# Designing a minibinder for ribosome-binding factor A

The target is ribosome-binding factor A from the Terrabacteria group.

Target sequence: MPSHRLGRINDLLRAELSTLISRELKDPRVGGLVSVTDVETTSDLRHARVFISVFGTADEQAATLTALRAASGFLRREIAHRIVLRHTPDLEFRLDSSIERGTHMMQLIREVSEADRPKPPPRRRTRSARADS

Starting binder sequence: PTEDELAREVLRAPEYKRLFRAFLRQERERIEAFMRRKGGADPEAVLGFMEYVFVKYQARELEREREAQ

The predicted pose of the binder on its target:
Amino acid sequence: MPSHRLGRINDLLRAELSTLISRELKDPRVGGLVSVTDVETTSDLRHARVFISVFGTADEQAATLTALRAASGFLRREIAHRIVLRHTPDLEFRLDSSIERGTHMMQLIREVSEADRPKPPPRRRTRSARADS
Amino acid sequence: PTEDELAREVLRAPEYKRLFRAFLRQERERIEAFMRRKGGADPEAVLGFMEYVFVKYQARELEREREAQ
Repeated sequence: MPSHRLGRINDLLRAELSTLISRELKDPRVGGLVSVTDVETTSDLRHARVFISVFGTADEQAATLTALRAASGFLRREIAHRIVLRHTPDLEFRLDSSIERGTHMMQLIREVSEADRPKPPPRRRTRSARADS
Repeated sequence: PTEDELAREVLRAPEYKRLFRAFLRQERERIEAFMRRKGGADPEAVLGFMEYVFVKYQARELEREREAQ
């Protein structure tokens, strides 16, 4: 069973990696809309799988992944300076299965939002020239 | 609890819209920079991606809270 300490480590790593990826990497392949969605660290702290979601085409997602893998040593070093851990894990970047999981999650979000709303008037959605937003 | 169940719970929380708007404000500069650089990116698709990311964050946090109890 994962301990609360390991869960806290995963959250710290996710937050720090998010900051480092968005602010410290200059590689244009990482300049897109990239989010660290999950981190799974082994209990001995030697390895961490880092799941990323990338907005874009499959080619853009692959390019981002390649760039993050090339930067893994730099990112590990920066983490070691920012978080006090017994051992700083090696980083293994993986794409979140965003096409399949994202499509399902997007449908779920739409379904729950519509189920909770009062029904709008049963009319066509016509755009008015000046509408309240 | 399944991923779907956690996501539904996140989506139905009374604070969901407020928290998601706060998340978008926090990410605004990064989103706007991306939209400017890419040109022609679909704003609705980008917003959907950001909502997906937000729901995953919140579902993970909820799961941890339940395991800590």

Every structure here is predicted, and every verdict on binding is computed from those structures rather than measured.

## The binder's first and third helices

Should we worry about alanine in place of the binder's Glu51, which rests against the target's Ile109? No, predicted binding stays about the same. Ala51 only grazes the target's Met105 and Ile109, suggesting that the glutamate adds little. The parent sequence, meaning the best design so far, remains the starting one.

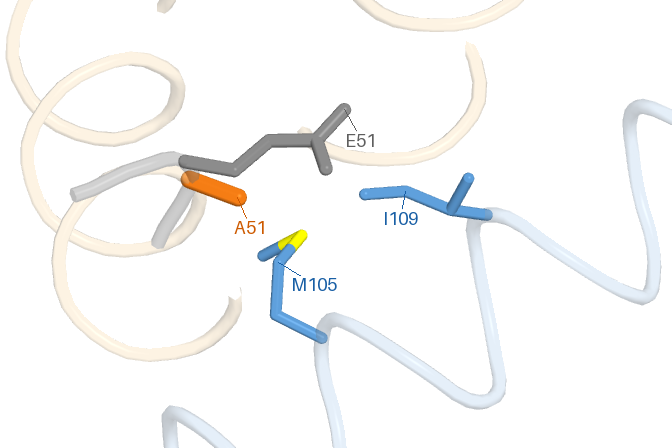
Alanine (orange) in place of the binder's Glu51 (gray), with the target's Met105 and Ile109 in blue. Dashes in these pictures mark polar contacts in a single prediction; the description keeps to bonds found in a majority of the models.

If we put phenylalanine in place of Val46, which touches the target's Phe55, does the binder hold on any differently? Yes, it is predicted to lose some hold. The ring reaches the target's Leu33 as well as Phe55, but may be too bulky to sit comfortably there. Valine stays.

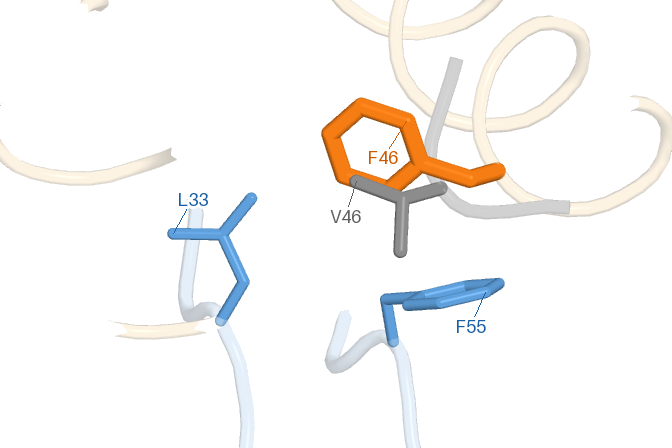
Phenylalanine in place of Val46, with the target's Leu33 and Phe55.

The binder's Lys56 forms a salt bridge with the target's Asp96. Does a mutant with tryptophan in its place gain or lose affinity? It loses predicted affinity. Tryptophan lies against the target's Arg101, which probably cannot make up for the missing charge pair, so lysine is kept.

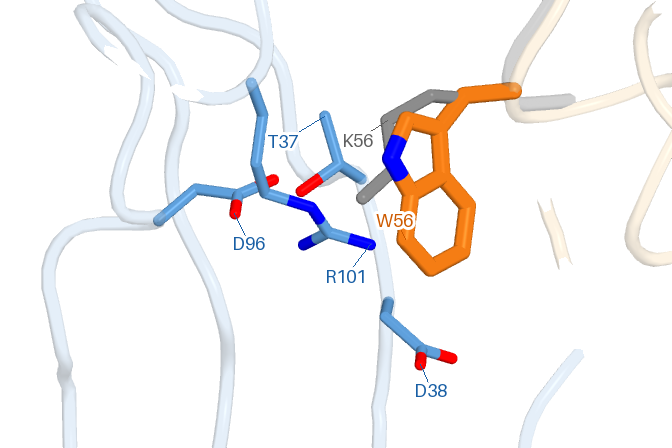
Tryptophan in place of Lys56, with the target's Asp96 and Arg101.

The binder's Leu11 touches the target's Ile109 and Val112, while its Arg60 pairs with the target's Asp38. How does affinity change with isoleucine in place of Leu11 and lysine in place of Arg60? It is predicted to rise, and this mutant becomes the parent sequence. Both new residues keep the same partners, so the contacts do not explain the gain, and neither mutation can be credited alone.

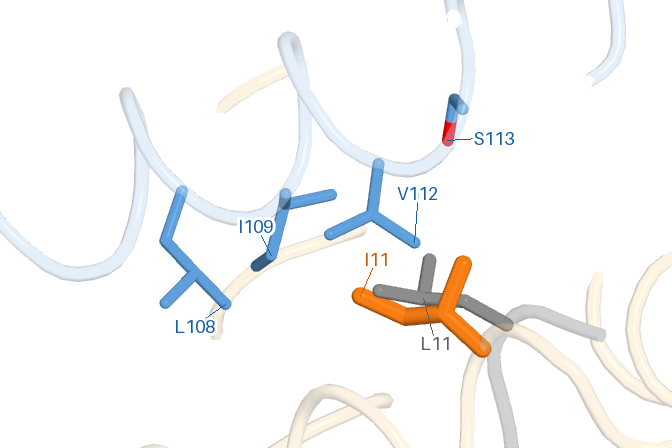
Isoleucine in place of Leu11, with the target's Leu108, Ile109, Val112 and Ser113.

## Across the target's strands and nearby surfaces

The binder's Phe49 nestles among the target's Leu33, Ser53, Val54 and Phe55, and its Val53 meets the target's Ser35. With isoleucine in place of Phe49 and asparagine in place of Val53, does it bind less well? Yes, far less well in the prediction, and the pair is dropped. The mutant cannot be placed reliably on the target. Losing an aromatic ring and a nonpolar neighbour together may undo the central packing.

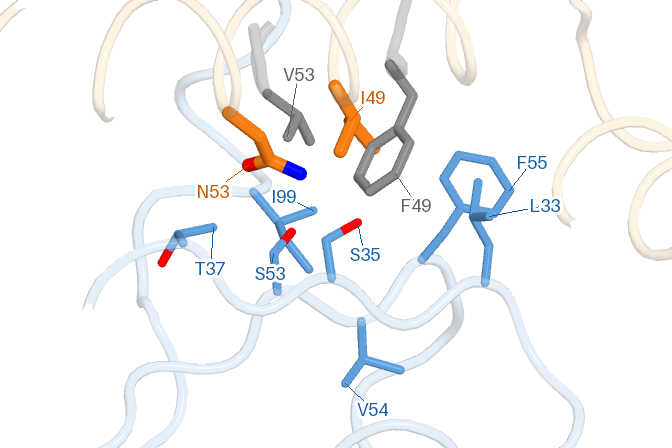
Isoleucine in place of Phe49 and asparagine in place of Val53, with the target's Leu33, Ser35, Ser53 and Phe55.

The binder's Glu3 pairs with the target's Arg101 and touches Met105, while its Tyr57 leans on the target's Arg14. Could asparagine in place of Glu3 and aspartate in place of Tyr57 wreck binding? Yes, binding is predicted to worsen greatly, so neither is kept. Asn3 finds no lasting partner, while Asp57 forms a salt bridge to Arg14. Stripping water from aspartate may cost more than that bridge returns, though either mutation could be responsible.

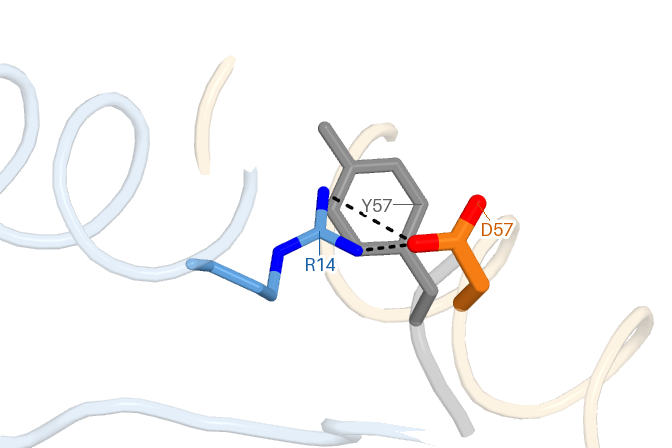
Aspartate in place of Tyr57, with the target's Arg14.

Does the binder's grip change with lysine in place of Glu29, which only brushes the target's Arg23? Not really: the modelled grip is much as before, and the parent sequence stands. Lysine makes no consistent contact, so this position seems too peripheral for its charge to matter much.

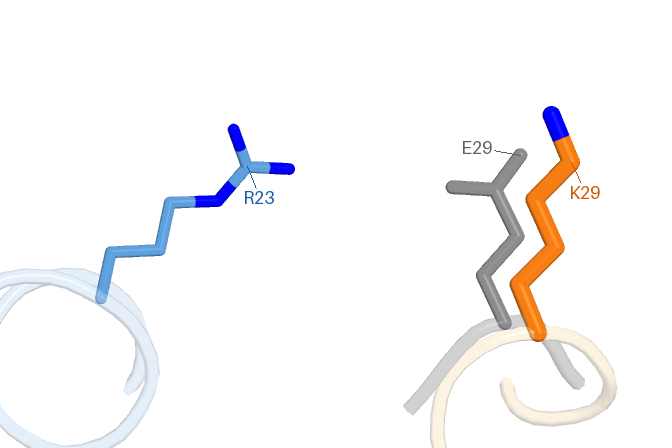
Lysine in place of Glu29, with the target's Arg23.

The binder's Phe34 covers the target's Gly32, Leu33 and Phe55. Is affinity gained or lost with asparagine in its place? The prediction is a loss, and phenylalanine stays. Asn34 reaches only Leu33, and the binder's Arg30 loses its hydrogen bond to the target's Ser35. A small polar side chain is probably a poor cover for this greasy patch.

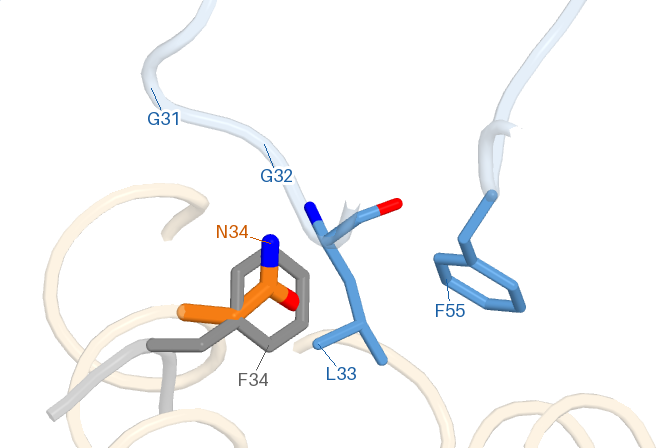
Asparagine in place of Phe34, with the target's Gly32, Leu33 and Phe55.

What happens to affinity with valine in place of Arg8, which lies along the target's Leu108? It is expected to stay about level, so the mutation is not carried forward. Valine touches both Leu108 and Val112 on the target, and may simply stand in for the nonpolar stem of arginine.

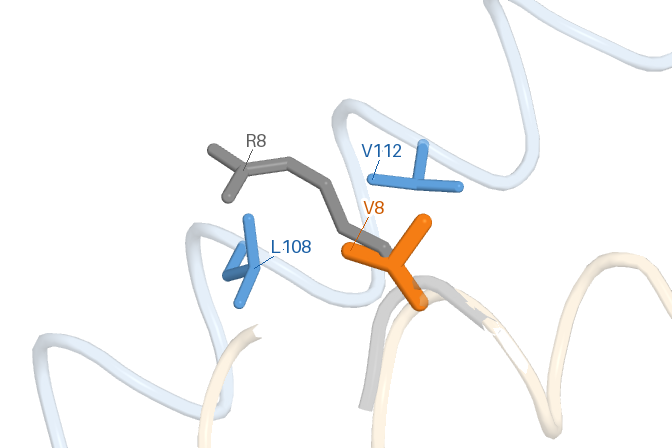
Valine in place of Arg8, with the target's Leu108 and Val112.

Does a mutant with tyrosine in place of Phe49, the ring against the target's Leu33, Ser53, Val54 and Phe55, bind less well? No, it is predicted to bind better, and it becomes the parent sequence. Tyrosine keeps that packing and adds hydrogen bonds to the target's backbone at Leu33 and Ser53, and to the side chains of its Ser35 and Ser53. The added hydroxyl likely satisfies polar groups beside an otherwise nonpolar seat.

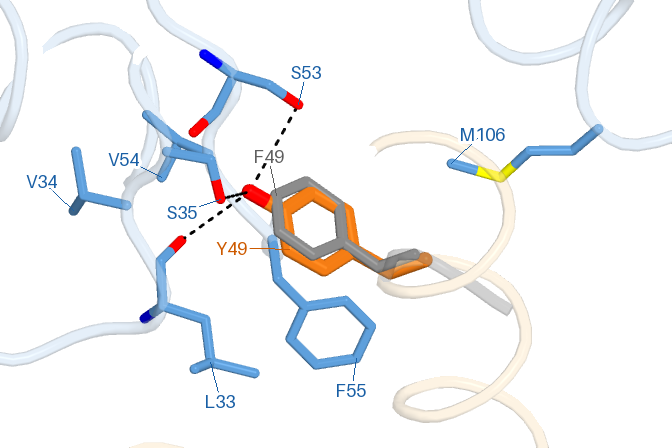
Tyrosine in place of Phe49, with the target's Leu33, Ser35, Ser53, Val54 and Phe55.

Beside Tyr49 and its hydrogen bonds, the binder's Ala45 touches the target's Phe55. Is there reason to fear leucine in place of Ala45 together with serine in place of Tyr49? Yes, predicted binding falls sharply, and both are discarded. Leu45 still meets Phe55, but Ser49 scarcely reaches the target's Ser53 and Phe55. The missing ring is a plausible cause, although leucine's part cannot be separated out.

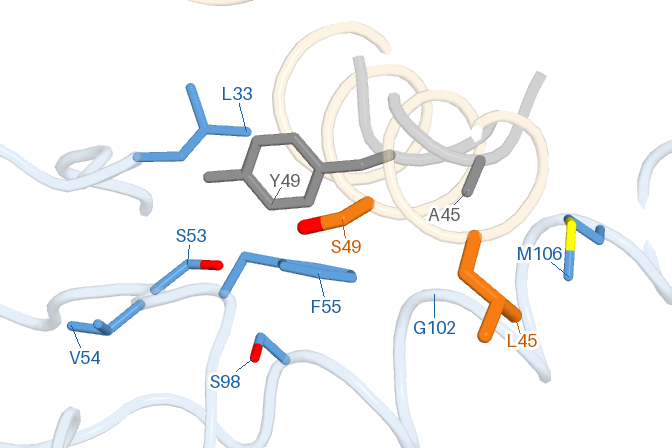
Serine in place of Tyr49 and leucine in place of Ala45, with the target's Leu33, Ser53 and Phe55.

The binder's Tyr52 hydrogen-bonds to the target's Asp96 and Ser97 and lies against its Met105, Met106 and Ile109, while the binder's Phe34 covers the target's Gly32, Leu33 and Phe55. Does the hold change with leucine in place of Phe34 and lysine in place of Tyr52? Yes, the computed hold is far weaker, so both rings stay. Leu34 no longer reaches Gly32. Lys52 keeps the methionine contacts and bonds to the target's Ile99 backbone, but gives up tyrosine's hydrogen bonds. Broad rings may fit these surfaces better, though the blame cannot be divided.

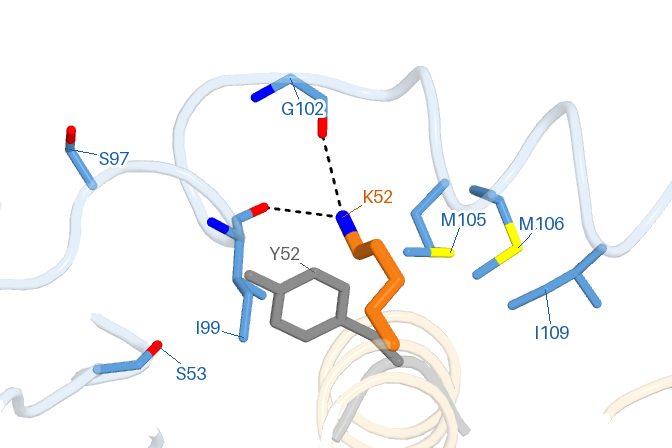
Lysine in place of Tyr52, with the target's Ser97, Ile99, Met105 and Met106.

## Along the target's strand from Val34 to Thr37

The binder's Arg30 touches the target's Leu33 and hydrogen-bonds to its Val34 backbone and to Ser35. Does glutamine in place of Arg30 gain or lose affinity? It loses a great deal of predicted affinity and is set aside. Glutamine settles against the target's Ser22, apparently too short to bond with the strand.

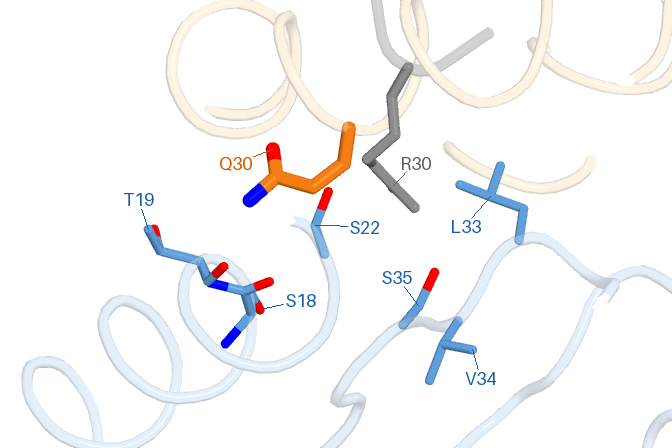
Glutamine in place of Arg30, with the target's Ser22, Leu33, Val34 and Ser35.

How does affinity respond to threonine in place of that same strand-binding Arg30? It is predicted to drop steeply, and arginine stays. Threonine hydrogen-bonds to the target's Ser22 but misses the strand. Both replacements suggest that polarity alone is insufficient here, and that arginine's reach and hydrogen-bond donors matter.

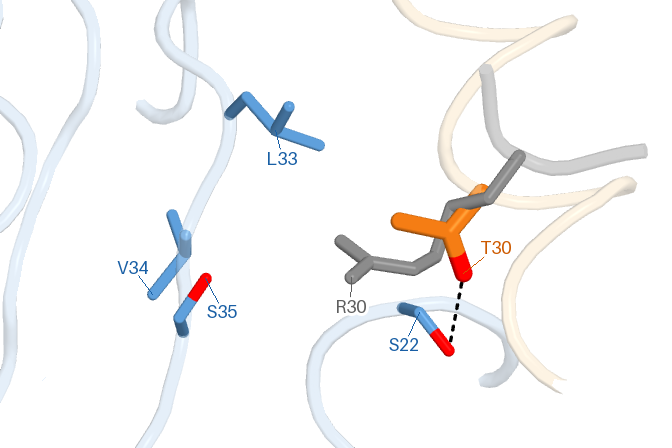
Threonine in place of Arg30, with the target's Ser22, Leu33, Val34 and Ser35.

In the current parent sequence, Tyr57 lies over the target's Val36 and Thr37 and hydrogen-bonds to the Val36 backbone. Does a mutant with isoleucine in its place bind less well? No, modelled binding improves, making this the new parent sequence. Ile57 fits against the target's Arg14 and Thr37. The binder's Arg64 also gains contact with the target's Asn10, a salt bridge to its Asp38 and a hydrogen bond to its Val39 backbone. The compact side chain may let this end of the helix settle more favorably.

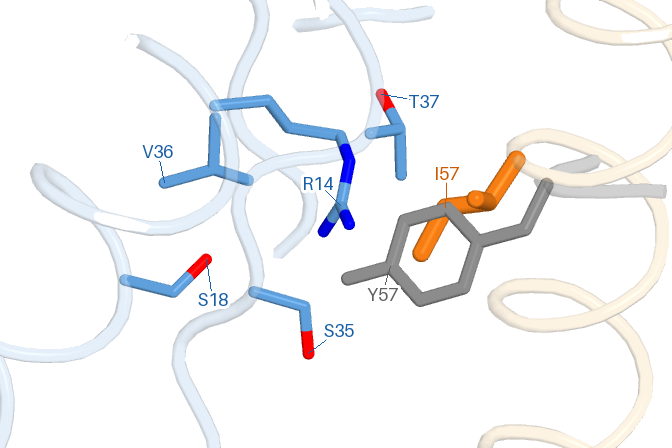
Isoleucine in place of Tyr57, with the target's Arg14, Val36 and Thr37.

Should we be concerned about leucine in place of Val53, which sits on the target's Ser35 and Thr37? Yes, binding is predicted to be much worse, so valine remains. Leucine keeps only the Ser35 contact, and the binder's Tyr49 loses its hydrogen bonds to the target's Leu33 and Ser35, along with its packing against the target's Ser53. The longer side chain probably nudges that tyrosine out of position.

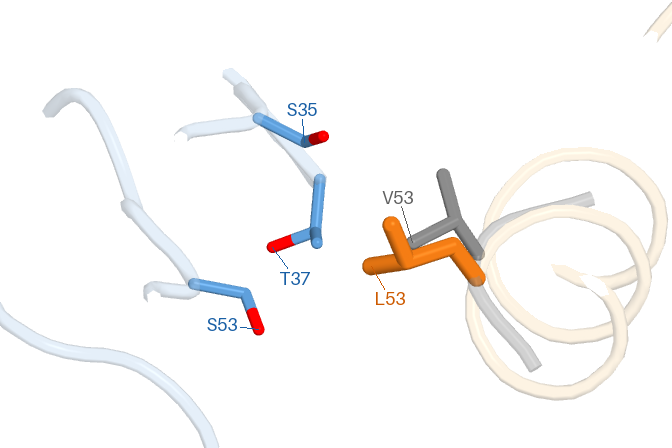
Leucine in place of Val53, with the target's Ser35, Thr37 and Ser53.

## Near the target's Asp11 and Gly31

The binder's Glu61 sits against the target's Asp11, another negative charge. If we put glutamine in its place, does the binder hold on differently? Not appreciably, according to the prediction, and the parent sequence is retained. Gln61 only skims the target's Asp11 and Arg14. Any relief from repulsion may be offset as the binder's Lys60 and Arg64 lose salt bridges to the target's Asp38 and Asp11, respectively.

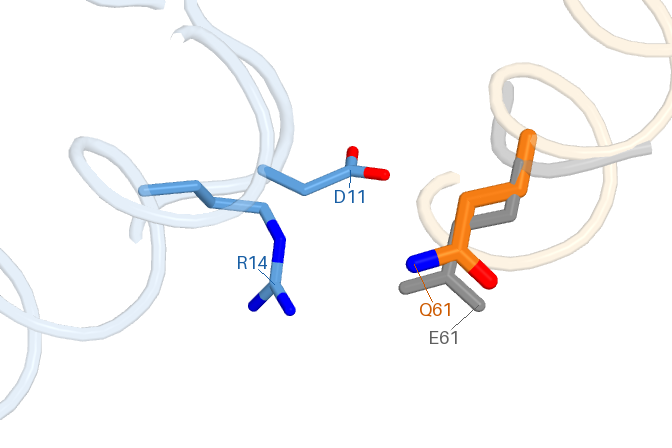
Glutamine in place of Glu61, with the target's Asp11 and Arg14.

Does affinity rise or fall with histidine in place of Arg37, which touches the target's Gly31 and hydrogen-bonds to its backbone? Neither: computed affinity is about the same, and arginine stays. Histidine has no stable contact with the target, which suggests that the bond to Gly31 is dispensable.

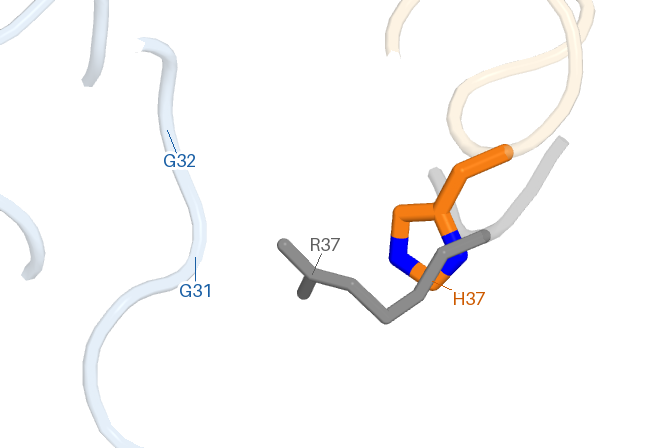
Histidine in place of Arg37, with the target's Gly31 and Gly32.

## The whole interface

The best design overall carries isoleucine in place of Leu11, tyrosine in place of Phe49, isoleucine in place of Tyr57 and lysine in place of Arg60. It is predicted to bind far better than the starting design, and its interface is modelled with confidence.

Final binder sequence: PTEDELAREVIRAPEYKRLFRAFLRQERERIEAFMRRKGGADPEAVLGYMEYVFVKIQAKELEREREAQ

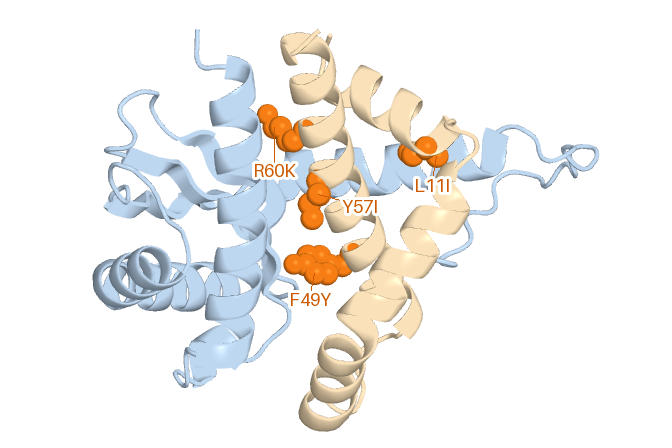
The final complex, with the target in pale blue, the binder in pale orange and side chains that differ from the start as orange spheres.

The predictions favor a binder anchored on the target's strands and the neighbouring Leu33 and Phe55 patch. At binder position 49 they prefer tyrosine, which combines ring packing with hydrogen bonds, and at 30 an arginine long enough to reach the target's Val34 backbone. Phenylalanine suits binder position 34, small valines suit 46 and 53, and compact, nonpolar isoleucine suits 57.

Around that core, the predictions favor keeping the binder's Lys56 paired with the target's Asp96. The binder's Tyr52, Ile11 and Lys60 also belong to the favored design, though their support comes only from double mutants. Binder positions 8, 29, 37, 51 and 61 tolerate the replacements tried without a clear gain.

The changes to avoid, by these predictions, are extra bulk at binder positions 46 and 53, shorter side chains at 30, a small polar residue at 34 and a bulky neutral one at 56. Removing the ring at 49 or 52, or putting an acid at 57, also looks risky, although each is seen only alongside another mutation.